Designing a nanobody against a PD-(D/E)XK nuclease family transposase

A tryptophan on a helix stands beside a stretch of largely hydrophobic strands in our target, a PD-(D/E)XK nuclease family transposase from Ligilactobacillus agilis. Every structure and binding outcome described here is computed, not measured.

Target sequence: MLCTNENGDQFNVELQMVDEHNLAQRSRYYHALITNNMLAAGVDYQALRETWVIFLCAFDYLGLGLASDYFQMLSHYADHHALGDGSHTVVLNAKGNWSEVNDELKGIFS

Starting nanobody: QVQLVESGGGLVQAGGSLRLSCAASGLTDIPLIMGWFRQAPGKEREFVAAIYYQGGTDYADSVKGRFTISRDNSKNTQYLQMNSLKPEDTAVYYCAALPLSLRRGLRIIAYWGQGTQVTVSS

The two are predicted to dock like this:
Amino acid sequence: MLCTNENGDQFNVELQMVDEHNLAQRSRYYHALITNNMLAAGVDYQALRETWVIFLCAFDYLGLGLASDYFQMLSHYADHHALGDGSHTVVLNAKGNWSEVNDELKGIFS
Amino acid sequence: QVQLVESGGGLVQAGGSLRLSCAASGLTDIPLIMGWFRQAPGKEREFVAAIYYQGGTDYADSVKGRFTISRDNSKNTQYLQMNSLKPEDTAVYYCAALPLSLRRGLRIIAYWGQGTQVTVSS
């Protein structure tokens, strides 16, 4: 399911019933596909909107016991400072502890 | 204000059936996942069933083939049909929802009902 917010940011919500062990690679593919569609529509690189890939999983993808996890590009050496490329991946585990799911799952605030 | 209200719990004989309902009010965003959890005396809360925005469903192994989750999008209501009930199904059943809010950045907040008691006697 592809959604767009009021700022033009793109959200791809994908249901994952079975762990095919490729979720990270699919995240990379979805981000690239959405970005390519913006470029094909004539959007300049500086005007690229943010891309969010959200996996709704029926399984614990990383085995960490988290109900939700958030991934973005961070500097390895500079205190995890964000690169700011606008690519965001969220993994939700429907069998996890939903009491831990809150609005801290974002790299964006408006 | 989002509220989830469960109904349909009660006392039932083993082998019997119950249908739980969960009505959501004040929910303005698309619920990505709706589901049921249960907590038996002396145990931790456990997953029972989920239904996803696209209509996919998932179940705990202990209830597969006996329980069916469904939803009525026109009423913002989900249902748990519980058949072939066993004493081990005795618990407080909680409905839950995970809506996605896109209006002021990404917000994912879980909402819970107060719970409804299901008791299965032999």
């Amino acid at each position: 399911m592809l959604c767009t917010n009021e700022n033009g940011d793109q959200f791809n919500v994908e249901l994952q019933m079975v762990d095919e062990h490729n979720l990270a690679q699919r995240s990379r593919y979805y981000h690239a596909l959405i970005t390519n569609n913006m470029l094909a529509a004539g959007v300049d690189y500086q005007a690229l909107r943010e891309t969010w890939v959200i996996f709704l999983c029926a399984f614990d993808y990383l085995g960490l016991g988290l109900a939700s996890d958030y991934f973005q590009m961070l500097s390895h050496y500079a205190d995890h400072h964000a690169l700011g490329d606008g690519s965001h991946t969220v993994v939700l585990n429907a069998k996890g502890n939903w009491s831990e799911v809150n609005d801290e799952l974002k790299g964006i605030f408006s | 204000q989002v509220q989830l209200v469960e109904s349909g719990g009660g006392l039932v004989q083993a082998g019997g059936s119950l249908r739980l309902s969960c009505a959501a009010s004040g929910l303005t965003d698309i619920p990505l996942i709706m589901g049921w959890f249960r907590q038996a005396p002396g145990k931790e809360r456990e997953f029972v069933a989920a239904i996803y925005y696209q209509g996919g469903t998932d179940y705990a192994d202990s209830v597969k083939g006996r329980f069916t989750i469904s939803r009525d999008n026109s009423k913002n209501t989900q249902y748990l049909q519980m058949n072939s009930l066993k004493p081990e199904d005795t618990a407080v059943y909680y409905c839950a929802a995970l809506p996605l809010s896109l209006r002021r950045g990404l917000r994912i907040i879980a909402y819970w009902g107060q719970g409804t008691q299901v008791t299965v006697s032999s």

Numbering runs sequentially along each chain, without an antibody scheme. Changes are always made to the nanobody, each time on the running best, which begins as the starting sequence.

How does p.Tyr52Ile + p.Arg104Leu + p.Gly105Leu affect binding?

Result: Negatively, by prediction, and no reliable pose emerges. In CDR2, Tyr52 lies against the target's Leu15, Met17, Leu56 and Ala94, while the two CDR3 positions have no steady partner. Losing the ring may be the cause, but the changes are not separated.

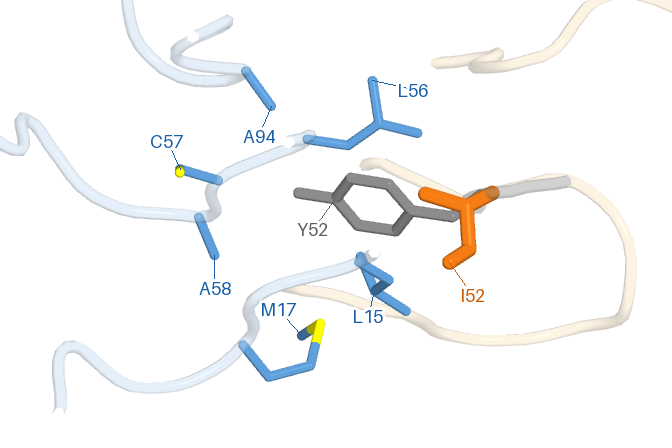
The p.Tyr52Ile change overlaid on the earlier pose, with the old side chain gray, the new one orange, and target residues including Leu15, Met17 and Leu56 blue. The close-ups each come from a single predicted structure, whose polar contacts are dashed; the discussion ignores those that don't recur across predictions.

Is p.Leu106Gly likely to gain or lose affinity?

Result: It is predicted to lose affinity. This CDR3 leucine nestles against the target's Phe11, Trp52 and Ile54. Glycine has no side chain to cover that oily patch, which may explain why the nanobody's placement becomes uncertain.

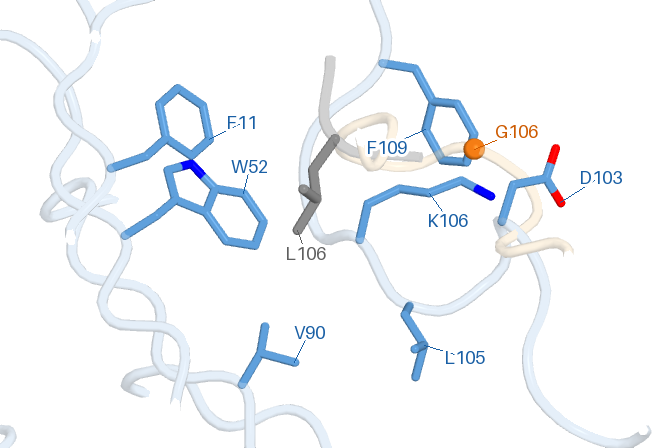
The p.Leu106Gly change on the earlier pose, near target Phe11 and Trp52.

Which binds more strongly, p.Ile33Arg or the running best?

Result: The running best, as modelled. Ile33 in CDR1 touches the target's Leu56, Ala94 and Trp98, the helical tryptophan. Arginine yields no dependable complex, plausibly because a long, charged side chain suits these nonpolar neighbors poorly.

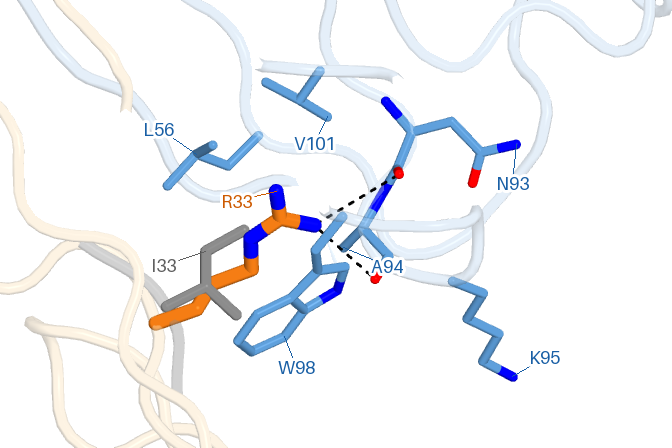
The p.Ile33Arg change near target Leu56, Ala94 and Trp98.

What is the impact of p.Ile33Ser + p.Ala96Gly + p.Leu98Lys?

Result: Negative, the prediction suggests, with no settled pose. All three original side chains, from CDR1 and CDR3, meet target Trp98. Smaller or more polar replacements probably strip away its hydrophobic cover, though none can be blamed alone.

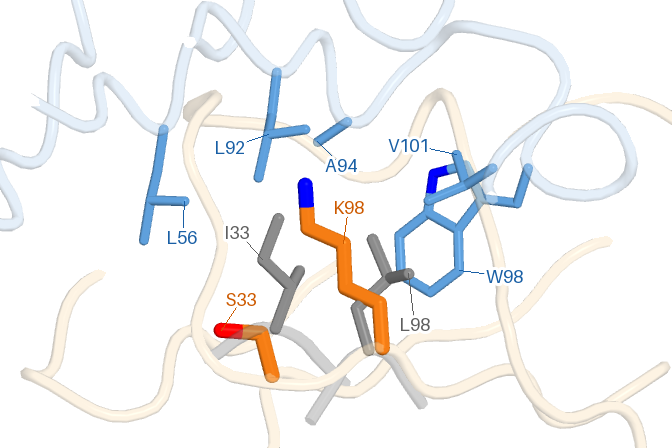
The p.Ile33Ser + p.Leu98Lys changes on the earlier pose, near target Trp98 and Val101.

Would p.Leu106Arg raise or lower affinity?

Result: Lower affinity is expected. Arginine offers bulk, but brings a charge to where leucine meets the target's Phe11, Trp52 and Ile54. No convincing pose results, so size alone seems insufficient.

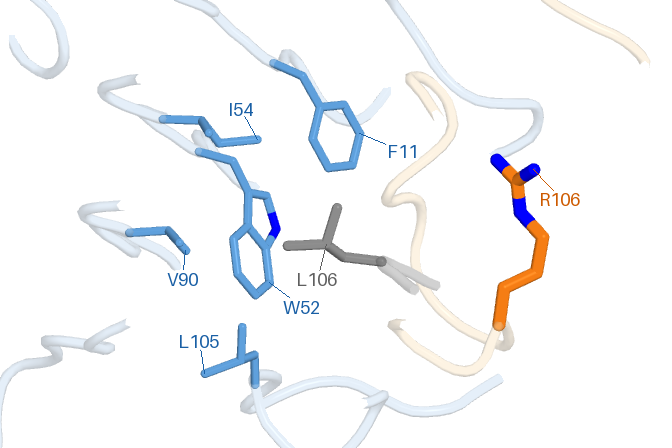
The p.Leu106Arg change on the earlier pose, near target Phe11, Trp52 and Ile54.

How does p.Tyr52Trp rank against the running best?

Result: They look equivalent in prediction. The larger ring keeps tyrosine's partners and adds target Ala58, while the nanobody's Asp58 settles against target Lys95. There seems to be room for it without reward, and tyrosine stays.

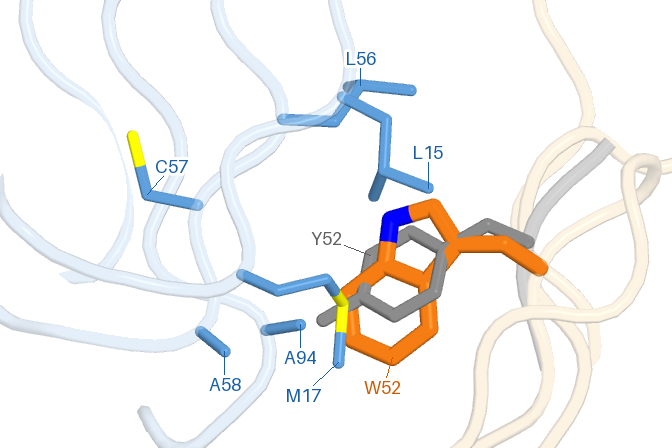
The p.Tyr52Trp change near target Leu15, Met17 and Ala58.

What does p.Gln54Leu + p.Ala96Lys + p.Ala110Gly do to binding?

Result: The computed effect is negative, and the pose is unresolved. Gln54 in CDR2 only grazes target Met1, whereas both CDR3 alanines rest on target Trp98. Lysine may crowd that ring and glycine may uncover it, but their effects cannot be told apart.

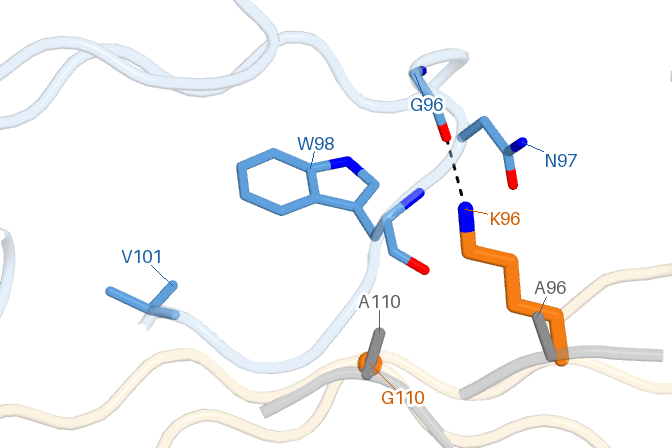
The p.Ala96Lys + p.Ala110Gly changes near target Trp98 and Val101.

Does p.Leu106Glu gain or lose affinity?

Result: A loss is predicted, again without a trustworthy pose. A negative charge fares poorly like a positive one, suggesting that the target's Phe11, Trp52 and Ile54 need a nonpolar partner.

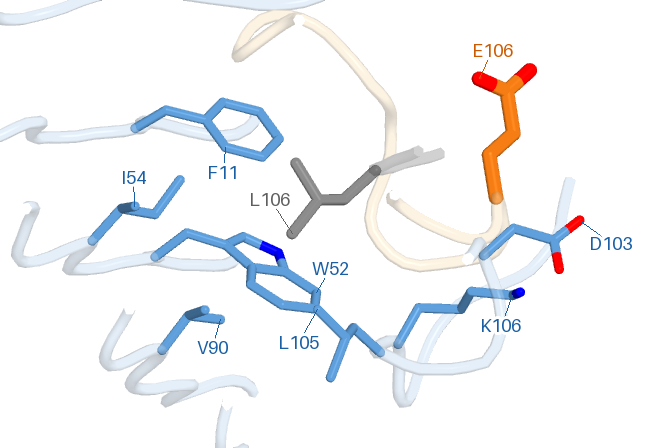
The p.Leu106Glu change on the earlier pose, near target Phe11, Trp52 and Ile54.

Which is stronger, p.Arg104Ser or the running best?

Result: Neither, as modelled. Neither arginine nor serine holds a lasting target contact at this CDR3 position, which likely explains the tie. Arginine stays.

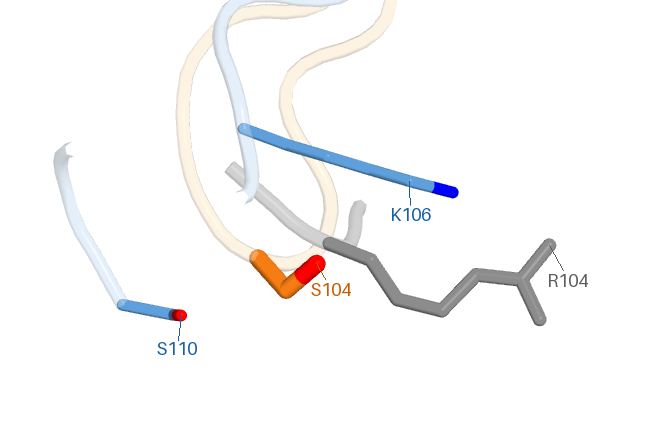
The p.Arg104Ser change near target Lys106 and Ser110.

How would you describe the impact of p.Arg107Thr?

Result: Negligible, by prediction. This CDR3 residue trades a glancing touch on target Asp103 for one on target Phe109. Elsewhere, the nanobody's Gln54 reaches target Leu15 and its Leu98 leaves target Val101. The change is not kept.

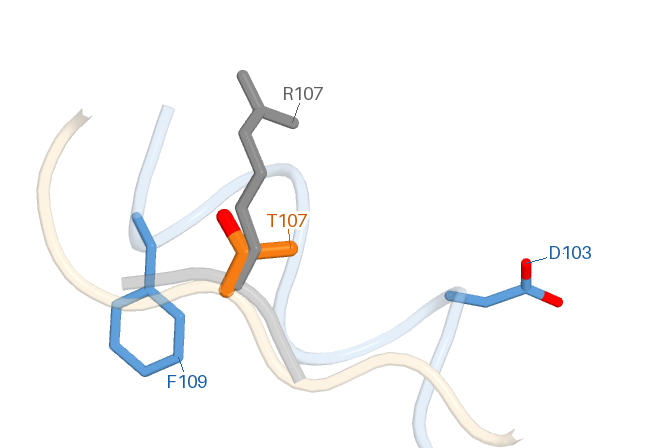
The p.Arg107Thr change near target Asp103 and Phe109.

Is p.Tyr52Phe + p.Gly56Ser + p.Ile109Asn likely to gain or lose affinity?

Result: It is predicted to gain, and becomes the running best. In CDR2, Phe52 keeps tyrosine's partners without the hydroxyl, and Ser56 leans on target Met17 where glycine only brushes target Leu15. The nanobody's Tyr53 now meets target Val13 and Leu56 and hydrogen bonds to the Val13 backbone. In CDR3, position 109 remains peripheral, shifting from target Val101 and Asp103 to Asn102. A better-seated CDR2 is a plausible cause, but no single change can take the credit.

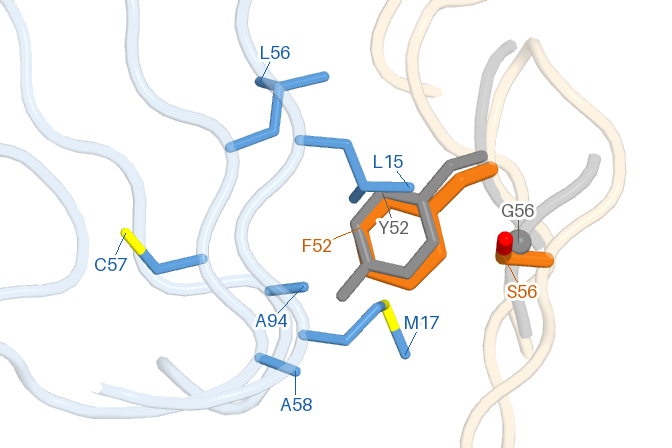
The p.Tyr52Phe + p.Gly56Ser changes near target Leu15, Met17 and Leu56.

Where does p.Ile33Met + p.Gly105Phe + p.Leu106Pro rank against the running best?

Result: Below it in predicted binding, and with a different pose. The nanobody's Met33 keeps target Leu56 but loses Ala94 and Trp98, while its Phe105 and Pro106 find no steady partner. Proline may reshape CDR3, although the other changes could contribute.

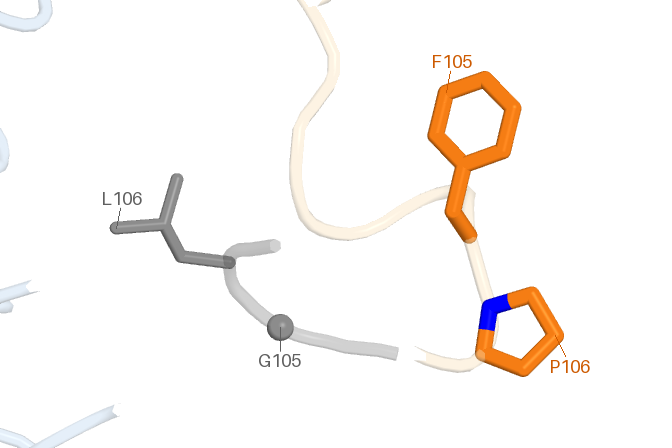
The p.Leu106Pro + p.Gly105Phe changes, with the old nanobody laid onto the new pose and no target residue near enough to draw.

What effect does p.Leu106Gly have on the current running best?

Result: A strongly negative one is computed. Leucine here reaches target Phe109 as well as Phe11, Trp52 and Ile54. Without it no credible pose remains, supporting its role as a hydrophobic anchor.

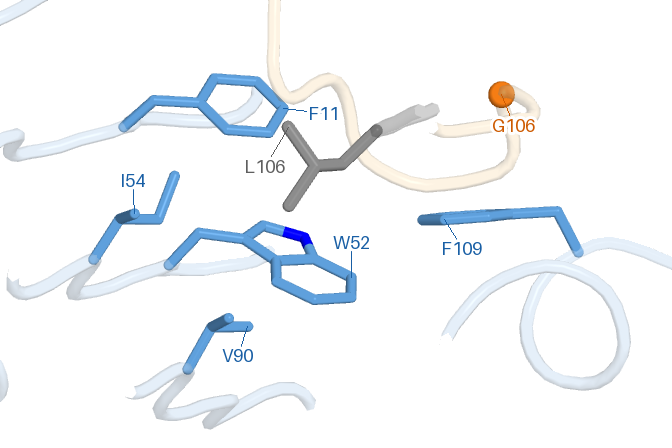
The p.Leu106Gly change on the earlier pose, near target Phe11, Trp52 and Phe109.

Should affinity rise or fall with p.Ala110Ser?

Result: Likely neither, as predicted affinity holds. Serine stays against target Trp98 and hydrogen bonds to its backbone, but alanine's backbone bond to target Asn102 disappears. The trade seems even, despite a new contact between nanobody Ile30 and target Met1. Alanine stays.

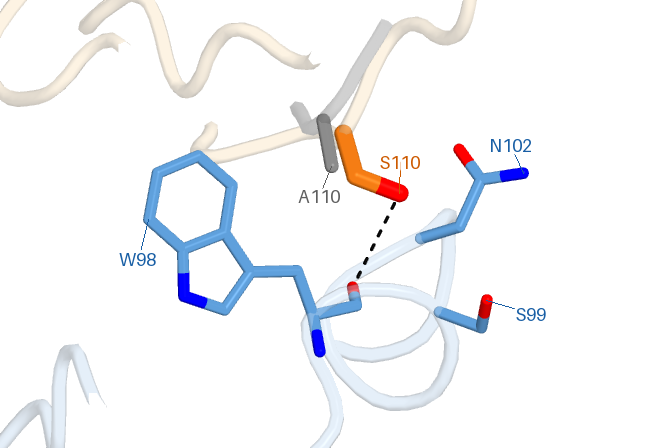
The p.Ala110Ser change near target Trp98, Ser99 and Asn102.

Which binds more strongly, p.Leu106Trp or the running best?

Result: The variant is modelled as stronger and is carried forward. Tryptophan keeps the target's Phe11, Trp52 and Phe109 while giving up Ile54, and its broad ring probably suits these aromatic neighbors. Elsewhere, the nanobody's Gly105 backbone bonds to target Asn5, its Ile30 reaches target Met1, and its Ile108 leaves target Leu92.

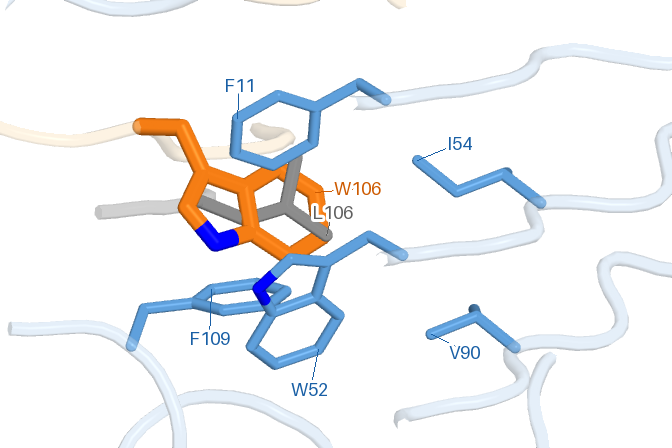
The p.Leu106Trp change near target Phe11, Trp52 and Phe109.

How does p.Asp58Val affect binding?

Result: Positively, by prediction, making this design the running best. In CDR2, Asp58 touches target Met17 and forms a salt bridge with target Lys95. Valine gives up both to sit against target Ala58, and the nanobody's Trp106 also reaches target Gly107. The salt bridge may not repay the cost of pulling water away from aspartate.

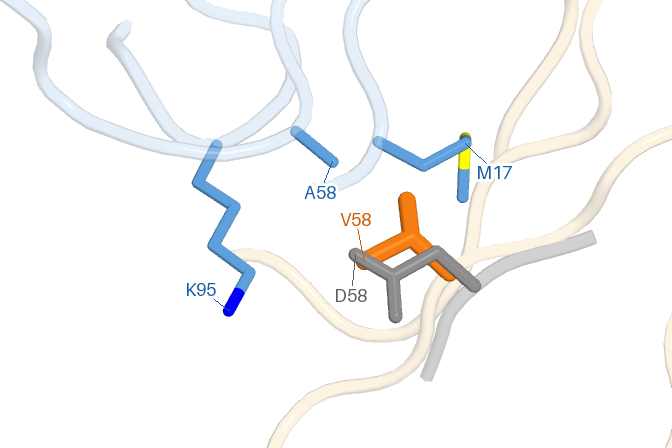
The p.Asp58Val change near target Met17, Ala58 and Lys95.

Does p.Phe52Tyr + p.Val58Glu + p.Trp106Leu gain or lose affinity?

Result: A large loss is predicted, so the running best stands. Glutamate restores the salt bridge to target Lys95, and tyrosine loses target Ala58. Leucine regains target Ile54 and Phe109 but lacks tryptophan's contacts with target Leu105, Lys106 and Gly107, including a backbone hydrogen bond to Gly107. The nanobody's Leu32 and Leu102 also shed contacts. The single changes point to positions 58 and 106, though their shares here are unknown.

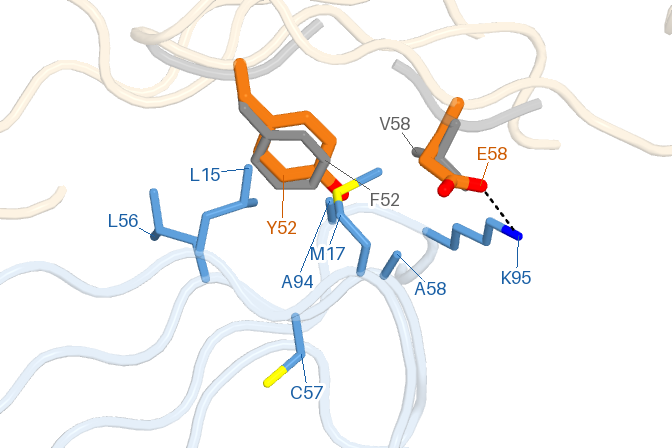
The p.Phe52Tyr + p.Val58Glu changes near target Met17, Ala58 and Lys95.

The best design overall is p.Tyr52Phe + p.Gly56Ser + p.Asp58Val + p.Leu106Trp + p.Ile109Asn. Its predicted binding is far better than that of the starting nanobody, with moderate confidence in the modelled interface.

Final nanobody: QVQLVESGGGLVQAGGSLRLSCAASGLTDIPLIMGWFRQAPGKEREFVAAIFYQGSTVYADSVKGRFTISRDNSKNTQYLQMNSLKPEDTAVYYCAALPLSLRRGWRINAYWGQGTQVTVSS

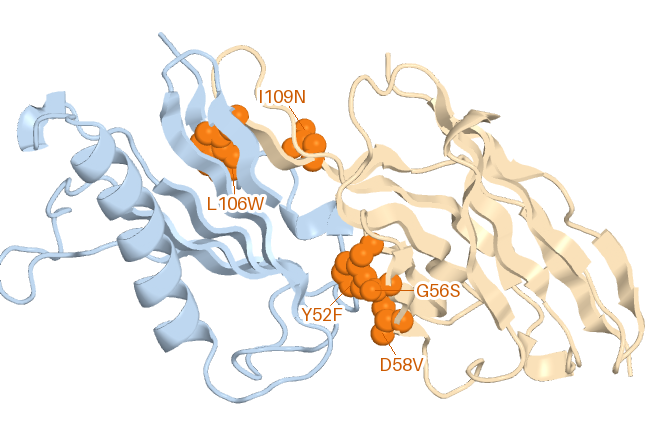
The final complex, with the target pale blue, the nanobody pale orange and side chains that differ from the start as orange spheres.

The predictions favor a binder that covers this target with nonpolar side chains. Nanobody position 106 needs a large hydrophobic residue against target Phe11 and Trp52, with tryptophan the best of those tried. Target Trp98 is best left surrounded by the nanobody's Ile33, Phe37, Leu98 and Trp112, with small residues at 96 and 110. In CDR2, the favored arrangement has an aromatic ring at 52 against target Leu15, Met17 and Leu56, alongside Tyr53 and Ser56, with valine preferred to an acid at 58.

The predictions tolerate the polar swaps tried at nanobody positions 104 and 107. They argue against glycine or a charge at 106, against arginine at 33, and against assuming that a salt bridge is worth more than a hydrophobic contact.